# Substitutions in a minibinder against chorismate pyruvate-lyase

A tryptophan on a strand, surrounded by leucines, prolines and charged residues, marks the site examined here on a probable chorismate pyruvate-lyase from Chromatiales. The binder was a helical minibinder of 63 residues. All structures and binding effects were computed, not measured.

Target sequence: MTSKSSLIAGTPGLSDPLAWLSADAADALPEDPGLQGWLLDVGSLTSRLRGACNDGFRLELLGEADEAVPLDARPLLDFDTARARRVRMFCGATLCVCATTLMPGVTLAGDPWLAKLGDRPLGDALLERGGIHRSAFEYTRTDPDHPLFAPALEGIDIRPAWVWARRSLFSLATGRLLVYEIFLPGLTRCRNR

Starting binder: MSEAEKKALEKLREVYEEYKDLSEETAIDAIENEAWRHSDEGGYMEALNELYDELEEEAKRRR

In silico complex, binder last:
Amino acid sequence: MTSKSSLIAGTPGLSDPLAWLSADAADALPEDPGLQGWLLDVGSLTSRLRGACNDGFRLELLGEADEAVPLDARPLLDFDTARARRVRMFCGATLCVCATTLMPGVTLAGDPWLAKLGDRPLGDALLERGGIHRSAFEYTRTDPDHPLFAPALEGIDIRPAWVWARRSLFSLATGRLLVYEIFLPGLTRCRNR
Amino acid sequence: MSEAEKKALEKLREVYEEYKDLSEETAIDAIENEAWRHSDEGGYMEALNELYDELEEEAKRRR
């Protein structure tokens, strides 16, 4: 087939489905224990990053728009389109994490407060409300140009060769949503000096 | 230090030296991206942390 051409092209995975893996699967996580710690932590990513940041943590809301749901997410959400919400998390000028949340219309209709979050971290808000189930994280490594993630990186000069990503499914009383987080090289500067 | 970490540190030093004449920030960005490129392998993140320490110590000696 075309496998030899794909190897030569140097941009694997841009047009392919992502291979979401559980934490104990081979190749799900980086070898480095420090990076593993960021990816495996089920607590508040925002609080952890704020605590590790000496240069002023900030969150930038990029906005919301209706988008196609990736094929590998459709079995989880049961919809072809969803509202995508994207945020950037910085330590000073350094971009460390980007989050993408996919919210089907039924989920937004059932829990309208989701549309009123502003720059409040969505994961924290969901956990505070109680009665919400979050799946275990799934992990992958992907090209930052993947359509799910690239909008959060628009205008950012530095592009890593790939990003480590995780996702989790939240089940609310009236709907579901997916939260994706990608981790970027700038995170290495957050060493808690 | 493991052999993987030693090799990674040598590579990161080469990258740093390649870019330091442009600017310190450019060289730091370059070693971070190089280490990240290999984050699925052992040694590179440890080597990056070691190189950060080396550069900080060198800066202290110069003031």

A script chose the substitutions, and each variant was built on the current lead and compared with it. The first lead was the starting design, which had no reliably predicted placement on the target.

## 1. R37V

With R37V included, the binder was predicted to track the current lead closely. Replacing a long, positive side chain on helix 2 with a small hydrophobic one left the placement uncertain, and the substitution was not kept.

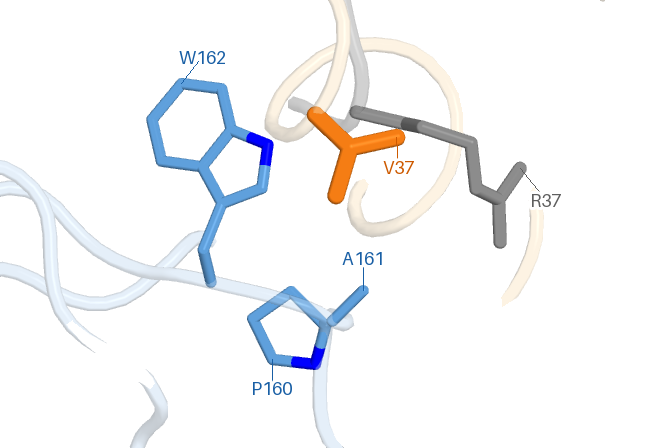
R37V, with the old side chain in gray, the new one in orange and target residues P160, A161 and W162 in blue. The close-ups each come from a single predicted structure, whose polar contacts are dashed; the text goes by what most predictions agree on, which may be fewer bonds.

## 2. E32D

E32D appeared inconsequential for predicted binding. Aspartate kept the negative charge at this helix 2 position while shortening its reach. Neither version docked convincingly, so E32 stayed.

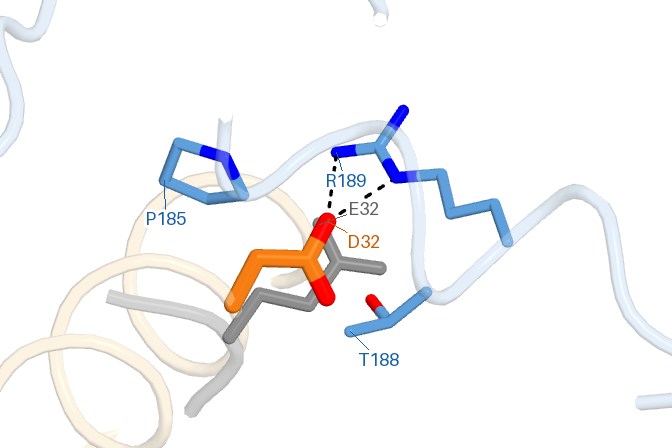
E32D shown with target residues P185, T188 and R189.

## 3. D29E

The computed consequence of D29E for complex formation was negligible. The longer acid on helix 2 grazed target R189, apparently too lightly for the opposite charges to matter. The current lead was unchanged.

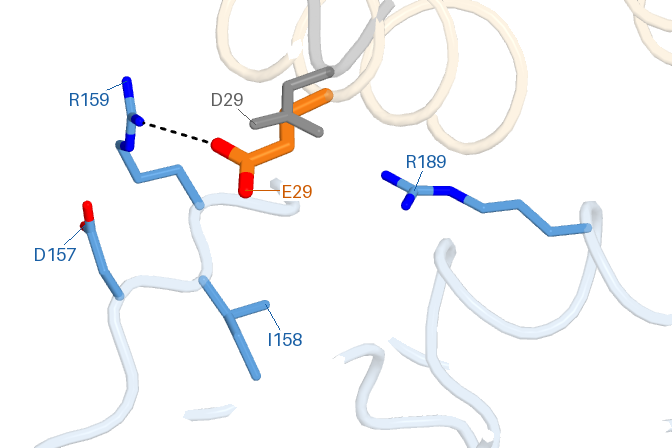
D29E with target residues D157, I158, R159 and R189.

## 4. I28F

I28F left modelled binding essentially unchanged. An aromatic ring offered more hydrophobic surface on helix 2, but no dependable binding mode emerged, and I28 was retained.

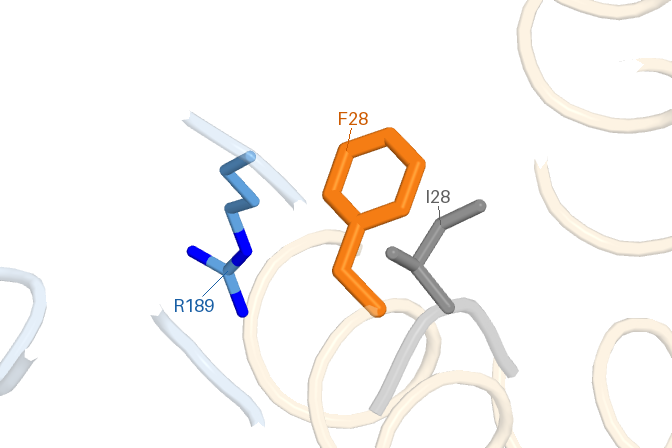
I28F shown with target R189.

## 5. E25Q/D29Q

For predicted binding, E25Q/D29Q was neutral. Converting these helix 2 acids to amides removed negative charge while preserving polarity. The binder's placement remained unresolved, and the pair was set aside.

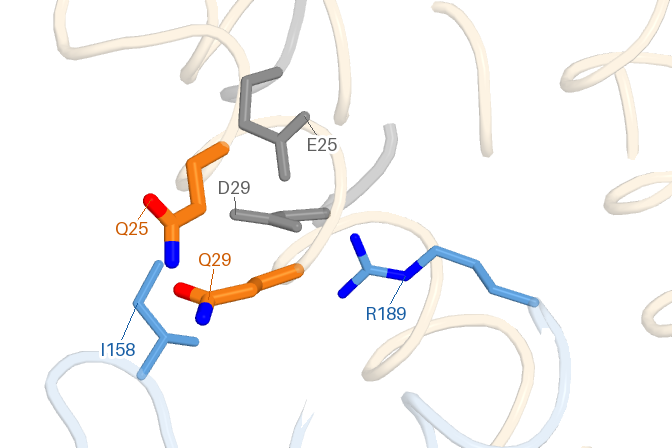
E25Q/D29Q with target residues I158 and R189.

## 6. G42P

Given G42P, computed binding stayed level. Proline restricts the backbone where glycine leaves it flexible, but this change in the loop between helices 2 and 3 produced no well-defined complex. The starting design remained the current lead.

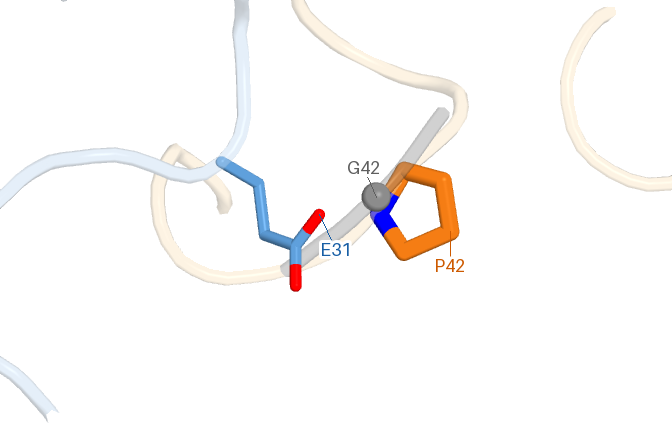
G42P shown with target E31.

## 7. G42E

With G42E in place, the binder was expected to perform much like the current lead. An acid at the same loop position also left the docking uncertain, with no contacts to interpret, and was not kept.

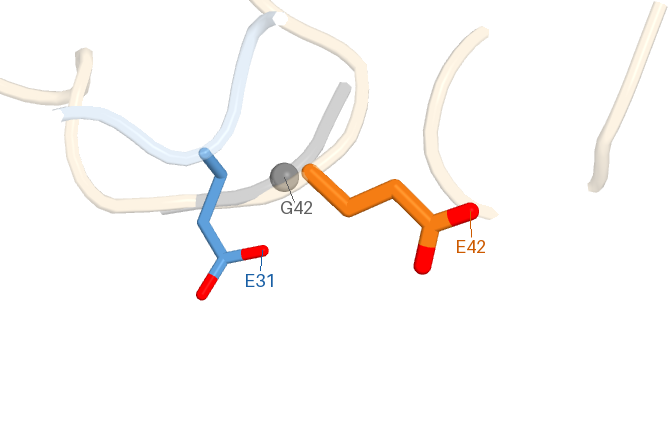
G42E shown with target E31.

## 8. M45I

M45I appeared beneficial to predicted binding. The binder now took up a defined position, with I45 on helix 3 resting against target D32. Isoleucine is branched and less flexible than methionine, so it may have offered a firmer packing surface, although that contact alone hardly explains the gain. This variant became the current lead.

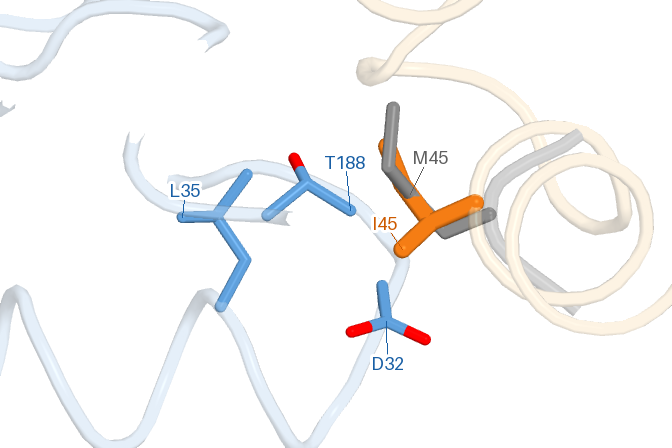
M45I with target residues D32, L35 and T188.

## 9. N49Y/Y52S

The modelled consequence of N49Y/Y52S for complex formation was a gain. On helix 3, N49 had hydrogen-bonded to target R191, while Y52 had lain against target T188 and R191. The new Y49 took over that packing, and S52 made no lasting contact.

On helix 2, W36 gained contact with target P160 and T188 and lost target W164, while binder E32 left target R189. Moving the aromatic ring about one helical turn may have seated the binder better, but neither substitution was tested alone. Both were carried forward.

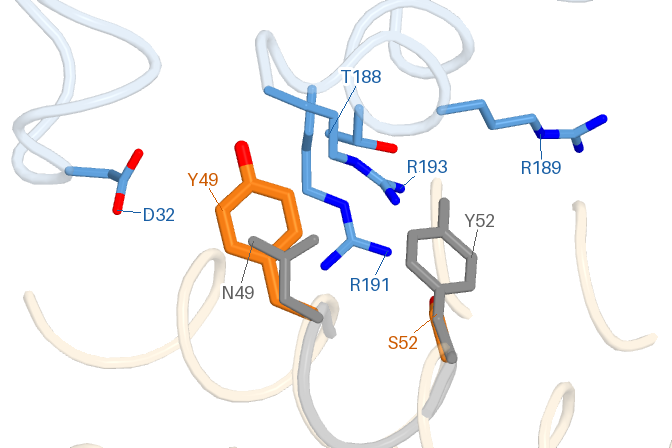
N49Y/Y52S with target residues D32, T188, R189, R191 and R193.

## 10. L48Y

L48Y weakened predicted binding. Both side chains on helix 3 met target T188, and the differences lay elsewhere. Binder W36 traded its hydrogen bond to the target's F183 backbone for one to the W162 backbone and regained target W164. Binder N33 and W36 both lost target P160, while binder E32 picked up target P185. The bulkier tyrosine plausibly pushed helix 2 into a poorer fit. L48 was retained.

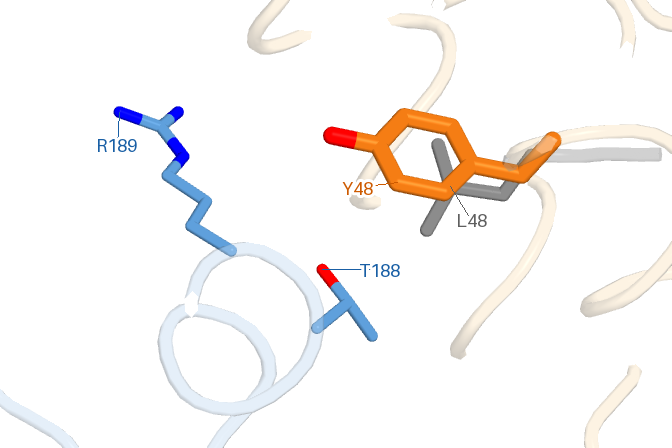
L48Y with target residues T188 and R189.

## 11. W36L

For computed binding, W36L was severely detrimental. W36 on helix 2 had nestled among target L35, P160, F183, L184, P185 and T188 and hydrogen-bonded to the F183 backbone. With leucine, the binder could no longer be placed reliably. Leucine is hydrophobic but lacks both the broad indole ring and its NH donor, which probably anchored the complex. The variant was discarded.

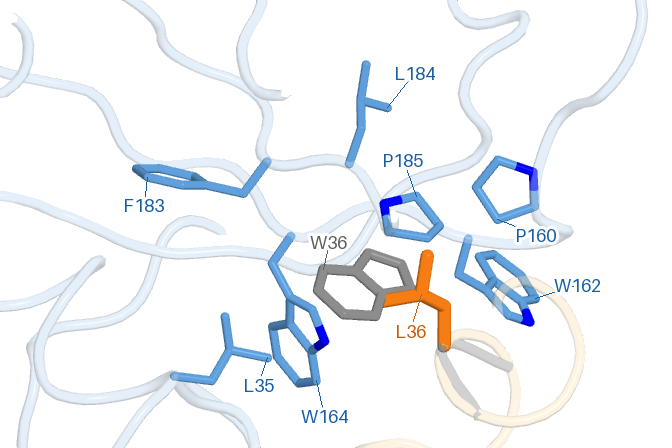
W36L laid onto the earlier design's pose, with target residues L35, P160, W162, W164, F183, L184 and P185.

## 12. E41L/D53Q

Given E41L/D53Q, predicted binding dropped sharply. In the current lead, D53 on helix 3 formed a salt bridge with target R191, whereas E41 in the binder's loop only brushed target E31. The variant had no trustworthy docked position. Losing the salt bridge is a likely cause, but a hydrophobic leucine in the loop may also have contributed. Neither substitution was kept.

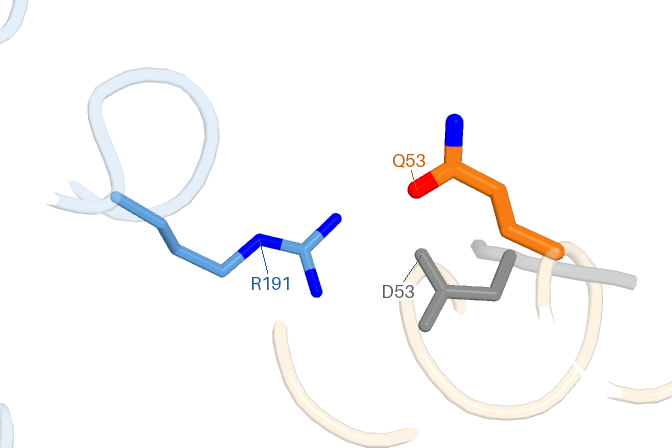
D53Q laid onto the earlier design's pose, with target R191.

## 13. D29Q

With D29Q included, the binder was predicted to outbind the current lead. D29 on helix 2 had packed against target I158 and formed a salt bridge with target R189, and Q29 only skimmed both. However, binder E25 now paired with R189, binder N33 hydrogen-bonded to the target's R159 backbone, and binder W36 regained target W164. A close approach of like charges between binder E46 and target D32 also disappeared.

Handing the salt bridge to E25 may have let the binder settle more favorably. The earlier neutral pair, E25Q/D29Q, had removed that acid too and was made in a design without a settled placement. D29Q was carried forward.

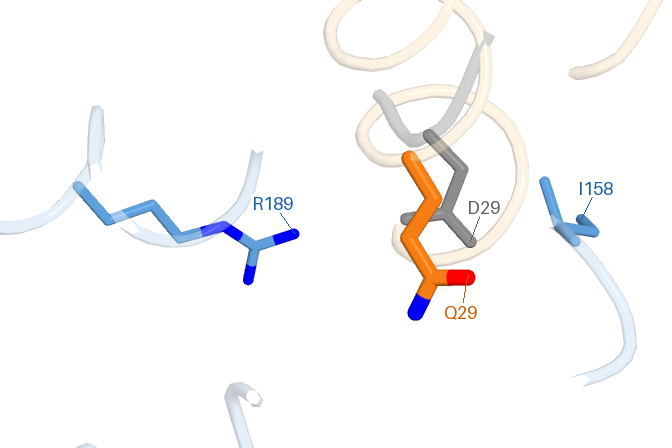
D29Q with target residues I158 and R189.

## 14. R37E/G42P

R37E/G42P appeared beneficial to modelled binding. Binder R37 had touched target A161 and made a backbone hydrogen bond to target R141. E37 instead packed against target P160 and A161, hydrogen-bonded to the A161 backbone, and used its own backbone to bond with target W162. Binder P42 rested on target E31, which glycine had scarcely reached. Binder N33 added packing with target R159, and binder W36 with target V163 and L187.

Glutamate may suit the neighborhood of target R141 and R159 better than arginine, and proline may have steadied the loop. R37V and G42P had each been neutral, but only in the poorly placed starting design, so the credit could not be divided. The pair joined the current lead.

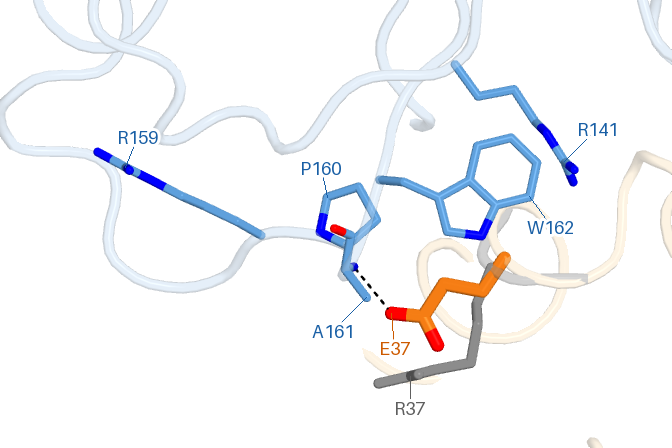
R37E with target residues R141, R159, P160, A161 and W162.

## 15. H38Q

The predicted consequence of H38Q for complex formation was a large loss. H38 on helix 2 had made only glancing contact with target W162, and Q38 made no persistent contact. Binder N33 and E37 lost their hydrogen bonds to target R159 and W162, respectively, and binder W36 lost target W164. Histidine may have helped position its neighbors, but its own contacts do not explain so large an effect. H38 was retained.

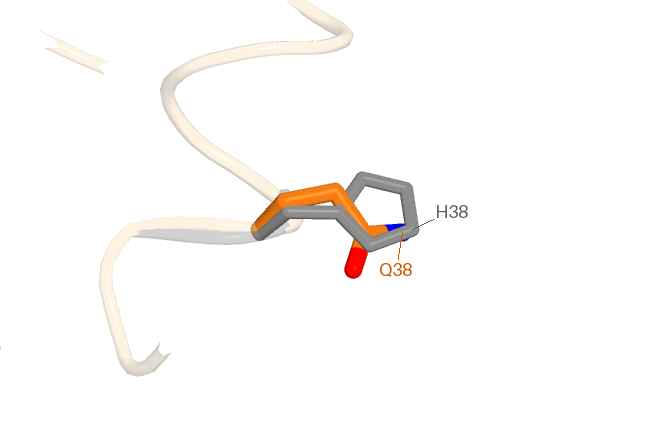
H38Q, with no target residue near enough to be drawn.

## The resulting design and what the target favors

Variant 14 was the best overall, carrying D29Q/R37E/G42P/M45I/N49Y/Y52S. It was predicted to bind far better than the start, with a confidently modelled interface.

Final binder: MSEAEKKALEKLREVYEEYKDLSEETAIQAIENEAWEHSDEPGYIEALYELSDELEEEAKRRR

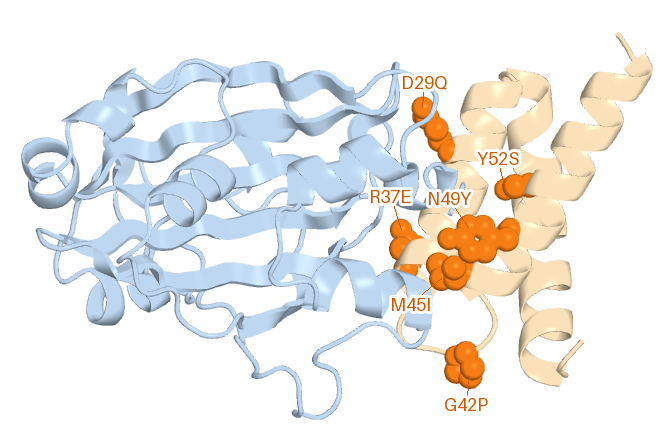
The final complex, with the target in pale blue, the binder in pale orange and side chains that differ from the start as orange spheres.

The predictions favor a tryptophan at binder position 36, filling the hydrophobic patch around target L35, P160, W164 and P185 and bonding to the F183 backbone. Beside it, polar N33 and E37 on the binder engage the target loop from R159 to W162. On helix 3, they favor aliphatic I45 against target D32 and L35, leucine at 48 against target T188, and aromatic Y49, introduced with S52, against target T188 and R191.

Around this core, the favored design pairs binder acids with target arginines: E25 and E32 with R189, D40 with R141, and D53 with R191. Placement of charge appears to matter, since neutral glutamine was preferred at binder position 29. In the binder's loop, proline at 42, introduced with E37, lies against target E31. The predictions argue against shrinking W36 to leucine, enlarging L48 to tyrosine, removing the E41 and D53 acids together, or treating H38 as dispensable because it hardly meets the target.